A cysteine in a surface loop, just after a proline and a lysine, is the landmark of the site considered here. The target is a TFIIB-type zinc ribbon-containing protein from an Altiarchaeales archaeon, possibly just one domain of it, and the binder is an antibody Fv.

Target sequence: MTKEKSFQFCPKCLSKDVSNDPSLESIAGGQLFNKHKCNKCGYSALLFPEMTEEEYEKLKEKIGEK

Starting design: VH: QVQLVQSGAEVKKPGSSVKVSCKASGGTISNNLVSWVRQAPGQGLEWMGWILPSFRATNYAQKFQGRVIITADESSNTAYMELNSLKSEDTAVYYCAKDEDDEDGSGKISLGQEFEIWGQGTMVTVSS VL: DIVLTQTPLSLPVSLGDQASISCRSSQSILDDDGNNYFHWYLQKPGQSPKLLIYKVSNRASGVPDRFSGSGSGTDFTLKISRVEAEDLGVYFCSQAYGFVGPTFGAGTKLELK

The two are predicted to dock like this:
Amino acid sequence: MTKEKSFQFCPKCLSKDVSNDPSLESIAGGQLFNKHKCNKCGYSALLFPEMTEEEYEKLKEKIGEK
Amino acid sequence: QVQLVQSGAEVKKPGSSVKVSCKASGGTISNNLVSWVRQAPGQGLEWMGWILPSFRATNYAQKFQGRVIITADESSNTAYMELNSLKSEDTAVYYCAKDEDDEDGSGKISLGQEFEIWGQGTMVTVSS
Amino acid sequence: DIVLTQTPLSLPVSLGDQASISCRSSQSILDDDGNNYFHWYLQKPGQSPKLLIYKVSNRASGVPDRFSGSGSGTDFTLKISRVEAEDLGVYFCSQAYGFVGPTFGAGTKLELK
């Protein structure tokens, strides 16, 4: 069985509901623009952490999902 | 008790890279986050990123995204921090740090990020 | 980012004085699990930071009971009931909200008058 591909998740709230803006030049107007945004809590950054679904479920179990 | 021992001081030129090692003894790096924190001379503490070695997952402070690479080698019980495109503002002591592991071996991951265990620090000087 | 503002930045004392250091968070750091992941560190000259207080009020191993922490939400305080020479150095507050990573206050230097 091949391993499940990884996905990004929000490091602030652990949501998998993350989007990115691949169409916007990040230095337009002389400022860098964050490429990733959490749609649940609004946190944004250039990069988000990644895990496979199996790893993510183990992580949530180990840290006590609310 | 876990101890973290870091590689020695380095002097670098602007534009170059540095890779600092952090070897654990008396415990494993695999059970919790390993963080990197730096301190410029006379300044405060600045978190750079963490790695969760058993998941090979990383998260970086926005300021360092694109320049920092944090890795771990579980077989040698060592974490690494590489900082690229060095500038004079990167002159600092670099620390690795982690929470104390769960003593019962349950494998629980602490999100407290209360750093009980610190490496001795590695001075990186960037000068032209 | 969550900003921690420490006051004062410099705290001159005589040995035996009571000392109080304040740290204010730009937003509440009370987590969904009911914990404030808020910590205090002491850094003596030439040394790594040392954890003093974790989760607001818990003393780390080996920390004397003259150190106490309190607060919740946005306002946090470290108190030293009787300052000793070994307590001199720079105190940093820290918070960790979720997996993002900690932020630190700018530091408070506890020094002799």
């Amino acid at each position: 069985m091949t391993k499940e591909k990884s996905f990004q998740f929000c490091p602030k709230c652990l949501s998998k509901d993350v989007s990115n803006d691949p169409s916007l030049e990040s230095i337009a107007g002389g400022q860098l623009f964050n490429k990733h945004k959490c749609n649940k809590c609004g946190y944004s950054a250039l990069l988000f952490p990644e895990m496979t679904e199996e790893e993510y479920e183990k992580l949530k179990e180990k840290i006590g999902e609310k | 008790q876990v101890q973290l021992v870091q590689s020695g001081a380095e002097v670098k030129k602007p534009g170059s890279s540095v890779k600092v090692s952090c070897k654990a003894s008396g415990g494993t790096i695999s059970n919790n986050l390993v963080s990197w924190v730096r301190q410029a001379p006379g300044q405060g503490l600045e978190w750079m990123g963490w790695i969760l070695p058993s998941f090979r997952a990383t998260n970086y402070a926005q300021k360092f995204q694109g320049r920092v690479i944090i890795t771990a080698d579980e077989s040698s019980n060592t974490a690494y921090m590489e900082l690229n495109s060095l500038k004079s503002e990167d002159t600092a002591v670099y620390y690795c740090a982690k929470d104390e592991d769960d003593e019962d071996g349950s494998g629980k991951i602490s999100l407290g990020q209360e750093f009980e265990i610190w490496g001795q620090g590695t001075m990186v000087t960037v000068s032209s | 980012d969550i900003v921690l503002t420490q006051t004062p930045l410099s705290l001159p004392v005589s040995l035996g004085d009571q000392a109080s250091i304040s740290c204010r968070s730009s937003q509440s750091i009370l987590d969904d699990d009911g914990n404030n992941y808020f910590h205090w560190y002491l850094q003596k000259p030439g040394q790594s930071p040392k954890l003093l207080i974790y989760k607001v009020s818990n003393r780390a191993s080996g920390v004397p009971d003259r150190f106490s922490g309190s607060g919740s939400g946005t306002d946090f305080t470290l108190k030293i009931s009787r300052v000793e020479a070994e307590d001199l150095g720079v105190y940093f507050c820290s918070q960790a909200y979720g997996f993002v990573g900690p932020t630190f206050g700018a530091g408070t230097k506890l020094e002799l008058k």

All structures and effects on binding come from a prediction model, not from measurement. Antibody residues are marked VH or VL and numbered sequentially along each chain; unmarked residues belong to the target. Each variant is built on the baseline, the best design so far. The first baseline is the starting design, which the model cannot place reliably on the target.

## Four mutations in VH

Is the binder predicted to bind better or worse after VH F55Y and T58S in CDR-H2, with VH I109H and L111Y in CDR-H3? Worse, apparently. Neither design settles into a dependable position, so contacts cannot explain the difference, and the starting design remains the baseline.

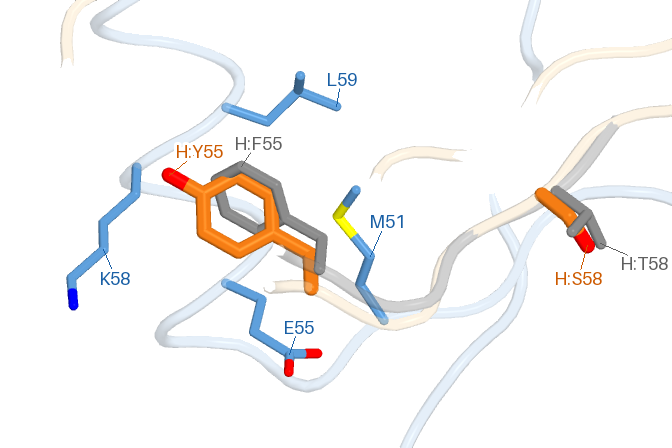
VH F55Y and T58S near M51, E55, K58 and L59, with old side chains gray, new ones orange and target residues blue. In every panel, a dashed line is a polar contact in that particular model; some don't hold up in repeat predictions, and the text doesn't count them.

## Glutamate in CDR-L3

Would VL Y97E be a step backward? No, a predicted step forward. The binder now takes up a defined position, with VL E97 lying against K12 and forming a salt bridge to it. Tyrosine offers a lysine no opposite charge, so the new pairing plausibly anchors the complex. This variant becomes the baseline.

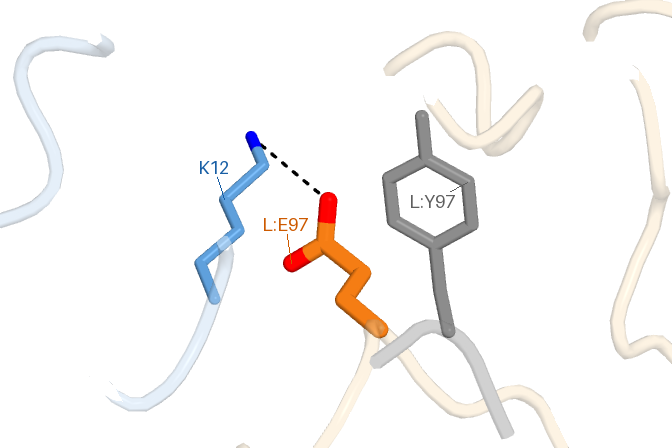
VL Y97E beside K12.

## Two aspartates in CDR-H3

How do VH D99G and D101E look for predicted binding? Unremarkable, with binding about unchanged. VH D99 only grazes K66, and glycine gives up that touch, while VH 101 has no lasting contact as either acid. Little seems to be at stake at this stage, and the baseline stays.

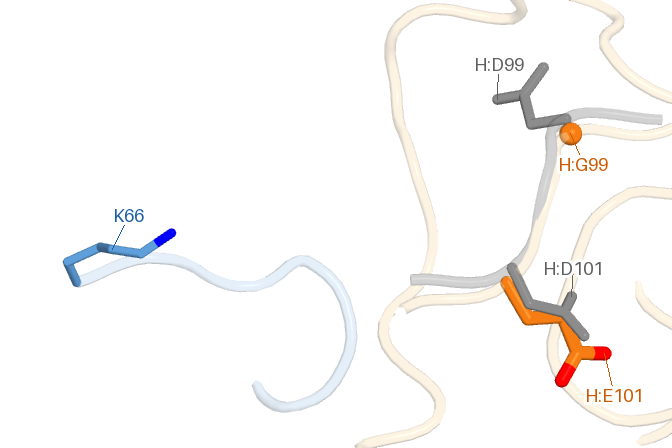
VH D99G and D101E with K66.

## Arginine in CDR-H2

Does VH N59R weaken or strengthen the modelled association? It weakens it greatly. The asparagine brushes P11 and L47, whereas with arginine the binder loses its defined position. A long, charged side chain probably fits badly beside these nonpolar residues, so VH N59 is kept.

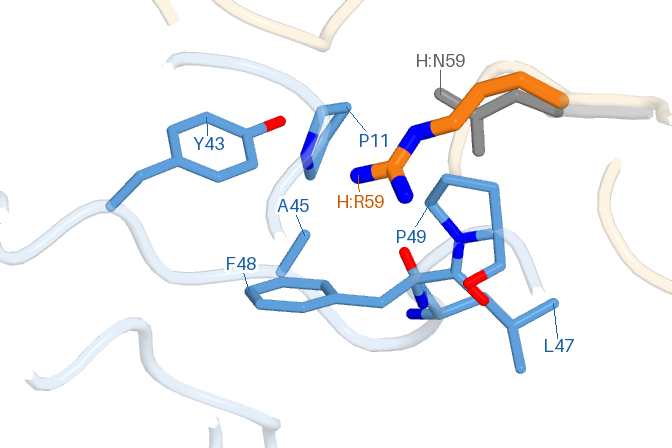
VH N59R laid onto the earlier design's pose, near P11, Y43, L47 and P49.

## One extra carbon in CDR-L3

Should the binder bind better or worse after VL V100I? Worse, by the prediction. The valine nestles against P11, K12 and Y43, and with isoleucine the placement of the binder becomes uncertain. Both are branched and hydrophobic, which suggests that this spot has little room to spare. Valine stays.

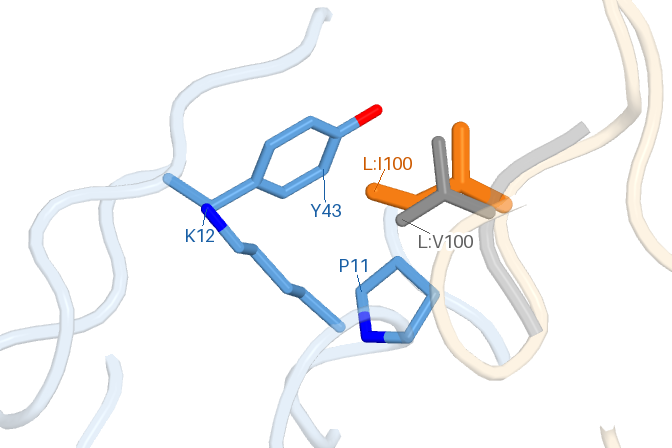
VL V100I among P11, K12 and Y43.

## CDR-H2 and CDR-L1 together

Would VH A57L with VL Y37F set the binder back? No, predicted binding improves. VH 57 rests against M51 before and after, but leucine offers the methionine more nonpolar surface. VL 37, without steady contact as tyrosine, just reaches E65 as phenylalanine, while VH F55 loses its contact with E55. Either mutation could be responsible, and both enter the baseline.

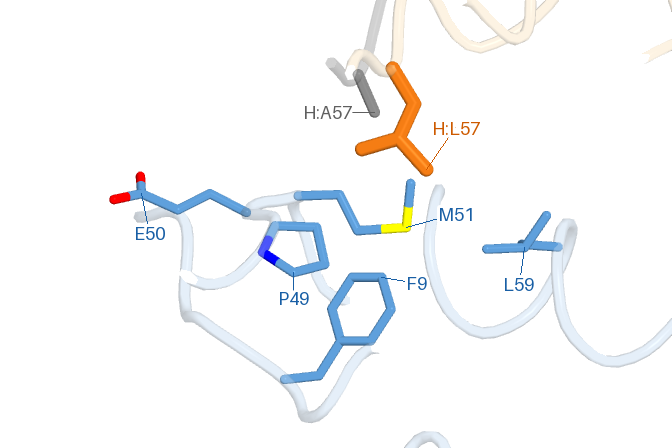
VH A57L near F9, P49, M51 and L59.

## Two leucines and a tyrosine

What is the outlook for VH F55L in CDR-H2, VH I109L in CDR-H3 and VL G98Y in CDR-L3? Poor; predicted binding deteriorates. VH 55 keeps K58 and L59 but no longer reaches M51. VH 109 gains I63 and keeps its backbone hydrogen bond to K62 but drops the one to G64, and VH K108 slips off K62. At VL 98, tyrosine lies against K12 and L14, where glycine skims P11 and K12. The losses may outweigh the gains, and none of the three is kept.

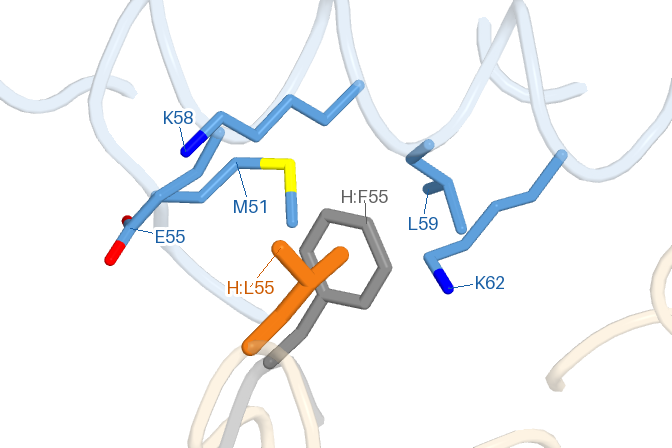
VH F55L near M51, K58, L59 and K62.

## Slightly larger side chains in both third loops

Do VH S110T and VL V100L weaken or strengthen the expected association? They weaken it. Threonine gives up the serine's faint contacts with G64 and K66, while leucine meets the same P11, K12 and Y43 as valine. A tight fit at VL 100 would agree with the isoleucine result, though the threonine may share the blame. The baseline stands.

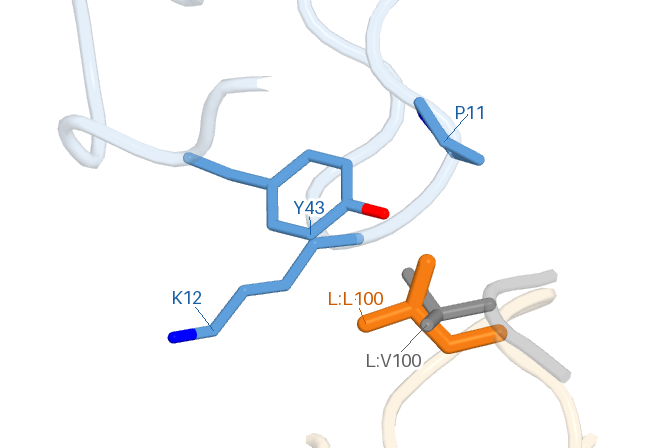
VL V100L among P11, K12 and Y43.

## Four mutations across three loops

Is binding expected to be better or worse after VH T28S in CDR-H1, VH S106A and G112A in CDR-H3, and VL F99L in CDR-L3? Better. None of the three VH positions holds a steady contact before or after. VL L99 keeps the backbone hydrogen bond to P11 and the contacts with P11 and L14, but lets go of L59 and I63. The contacts do not explain the gain, which could come from a changed loop shape. All four are carried forward.

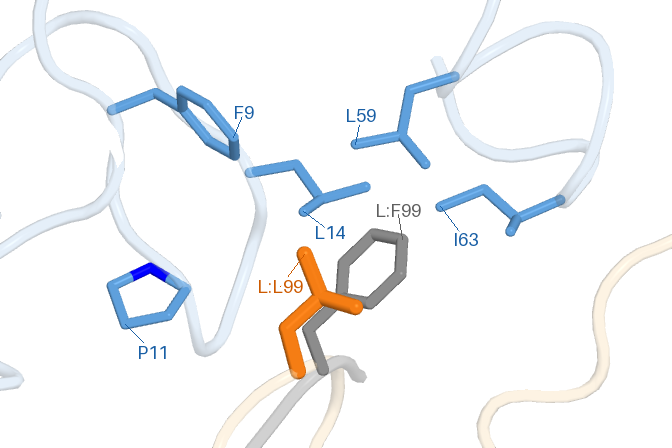
VL F99L near F9, P11, L14, L59 and I63.

## Methionine and tyrosine in VL

Would VL D32M in CDR-L1 with VL G98Y in CDR-L3 be a step backward? No, in the prediction it is more like standing still. Methionine reaches C13, which the aspartate does not, and tyrosine again meets K12 and L14. However, VL L99 loses L14, so the tyrosine may simply take over a neighbor's contact. The baseline is unchanged.

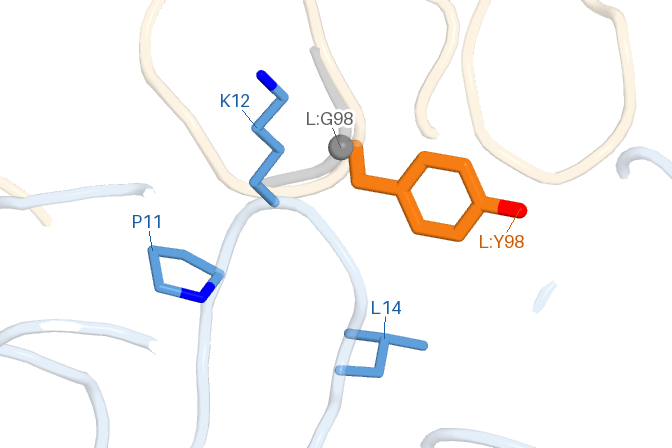
VL G98Y beside P11, K12 and L14.

## Arginine in CDR-H3

How does VH I109R look in the model? Poor, with weaker binding expected. Isoleucine lies against K62 and I63 and makes a backbone hydrogen bond to K62; arginine only brushes the two. VH K108 also loses its hydrogen bond to the E61 backbone. New contacts from VH N31 to K62, VH F55 to E55 and VL L99 to I63 evidently do not compensate. The position seems to suit isoleucine's compact, nonpolar shape, and it is retained.

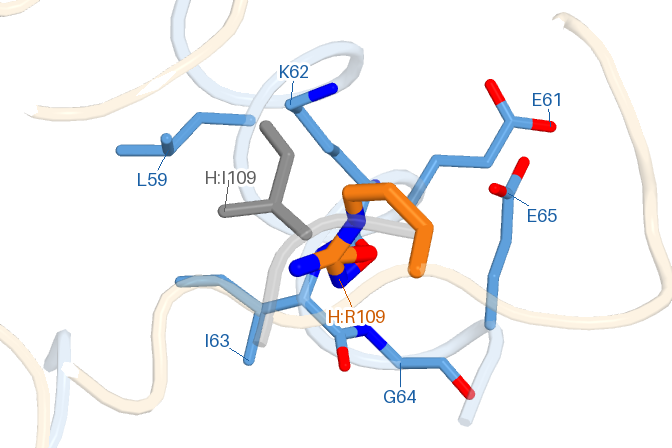
VH I109R along the target from E61 to E65.

## The first loop of each chain

Do VH N32H, VL D32Y and VL N36T weaken or strengthen the predicted association? They strengthen it. Only the tyrosine gains contact, lightly touching K12 and C13. Further away, VH D99 forms a salt bridge with K66, VH D102 comes against the same lysine, and VH K108 meets G64. A firmer grip on the target's tail may explain the gain, though no single mutation can be credited. All three join the baseline.

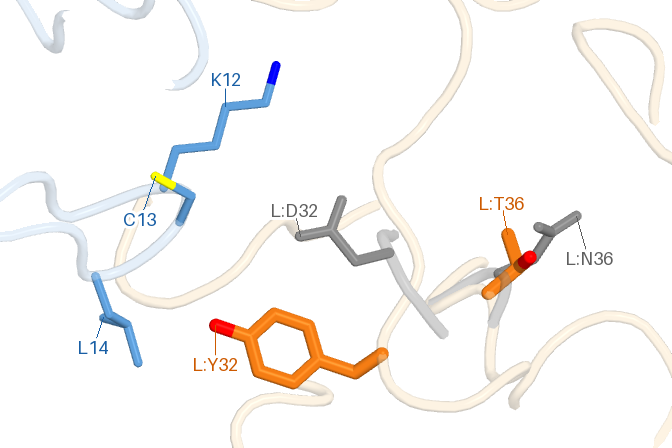
VL D32Y and N36T near K12, C13 and L14, with the old binder laid onto the new pose.

## A hydroxyl in CDR-L1

Would the binder bind better or worse after VL Y32F? Neither; it is predicted to be similar. The ring trades its light touch on K12 and C13 for contact with I63. The hydroxyl appears dispensable, but with nothing gained, tyrosine stays.

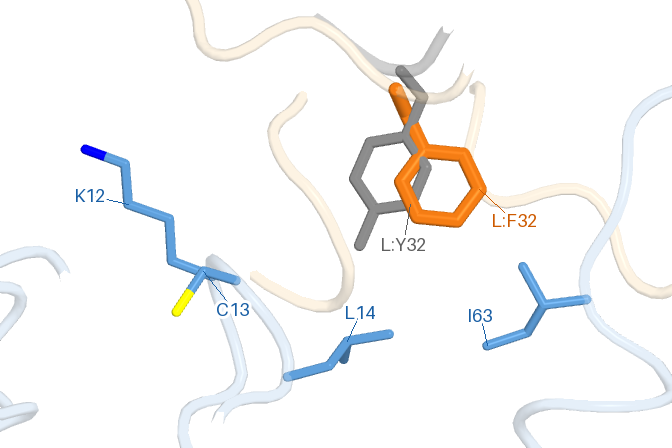
VL Y32F with K12, C13, L14 and I63.

## Leucine in CDR-H3, threonine in CDR-L3

Would VH G107L with VL L99T be a step backward? Yes, predicted binding worsens sharply. In the baseline, VH G107 grazes K62, while VL L99 covers F9, P11 and L14 and hydrogen-bonds to the P11 backbone. The variant has no dependable placement. Threonine may be too short and polar for that patch, or losing glycine may strain CDR-H3. Both mutations are dropped.

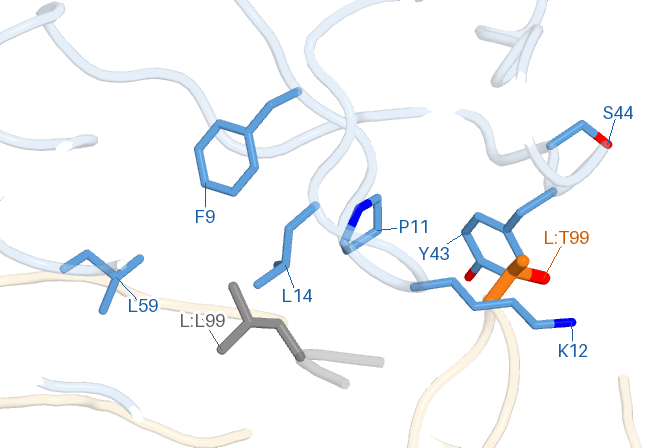
VL L99T laid onto the earlier design's pose, near F9, P11 and L14.

## Serine in CDR-H3, arginine in CDR-L1

What are the prospects for VH I109S with VL L30R? Very poor; computed binding falls steeply. Serine keeps the backbone hydrogen bond to G64 but loses both the bond and the contact with K62. Arginine loses C13 and stays beside K12, a like charge. VH N31 picks up K62, but VH D99 and E100 lose their bonds to K66, and VH Q65 leaves L47. Replacing two hydrophobic residues probably loosens both ends of the interface, and the baseline holds.

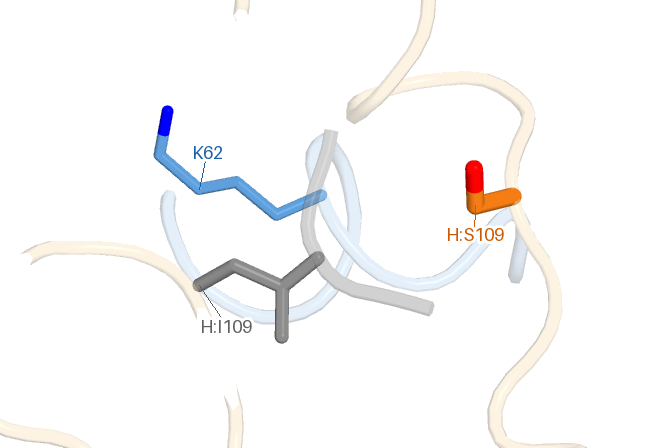
VH I109S beside K62, with the old binder laid onto the new pose.

## Glycine, proline and two reversions

Do VH R56G in CDR-H2, VL Y32D and F37Y in CDR-L1, and VL G98P in CDR-L3 weaken or strengthen the modelled association? They weaken it severely, and the binder's position becomes uncertain. In the baseline, VH R56 has no steady contact, VL Y32 brushes K12 and C13, VL F37 rests on E65, and VL G98 skims P11 and K12. Proline could distort CDR-L3, and the reversions undo parts of two earlier gains, but the causes cannot be separated. None is adopted.

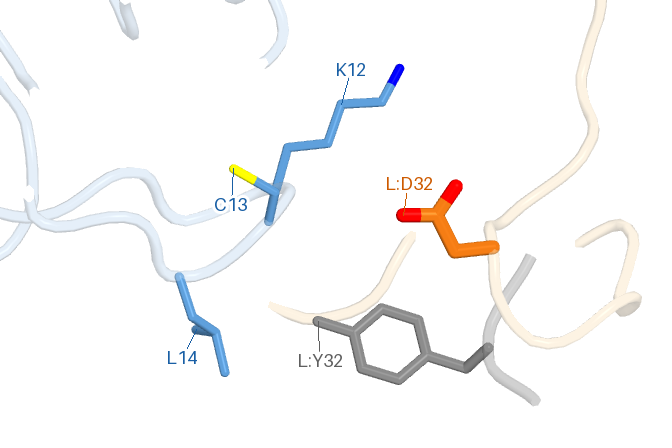
VL Y32D near K12, C13 and L14.

## What the target asks of a binder

The best design carries VH T28S, N32H, A57L, S106A and G112A, with VL D32Y, N36T, Y37F, Y97E and F99L. It is predicted to bind far better than the start, through a confidently modelled interface.

Final design: VH: QVQLVQSGAEVKKPGSSVKVSCKASGGSISNHLVSWVRQAPGQGLEWMGWILPSFRLTNYAQKFQGRVIITADESSNTAYMELNSLKSEDTAVYYCAKDEDDEDGAGKISLAQEFEIWGQGTMVTVSS VL: DIVLTQTPLSLPVSLGDQASISCRSSQSILDYDGNTFFHWYLQKPGQSPKLLIYKVSNRASGVPDRFSGSGSGTDFTLKISRVEAEDLGVYFCSQAEGLVGPTFGAGTKLELK

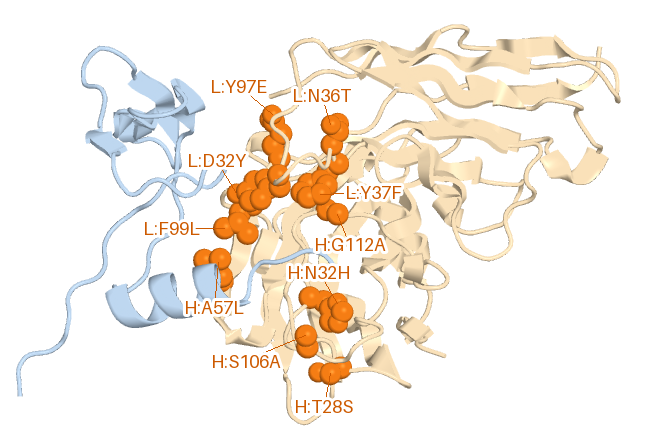
The whole final complex, with the target pale blue, the binder pale orange and side chains that differ from the start as orange spheres.

Around the cysteine loop, the predictions favor an acid at VL 97 to pair with K12, the only gain traced to a single mutation. Hydrophobic residues surround it: VL L30 against K12 and C13, VL L99 over F9, P11 and L14, and a small valine at VL 100 beside Y43. VL 32 accepts either tyrosine or phenylalanine. At M51, the predictions favor nonpolar cover from VH F55 and L57.

Along the target's tail, they favor backbone hydrogen bonds from VH I109 to K62 and G64, with VH K108 bonding to E61 and VH L111 covering I63. Complementary charges complete the hold, VH D99 with K66 and VL K55 with E65, although VH E114 remains near the like-charged E65.

The predictions argue against arginine at VH 59 or VH 109 and against enlarging VL 100. Less certainly, since these mutations come in groups, they discourage polar replacements for VL L30, VL L99 and VH I109, and giving up the glycines at VH 107 and VL 98.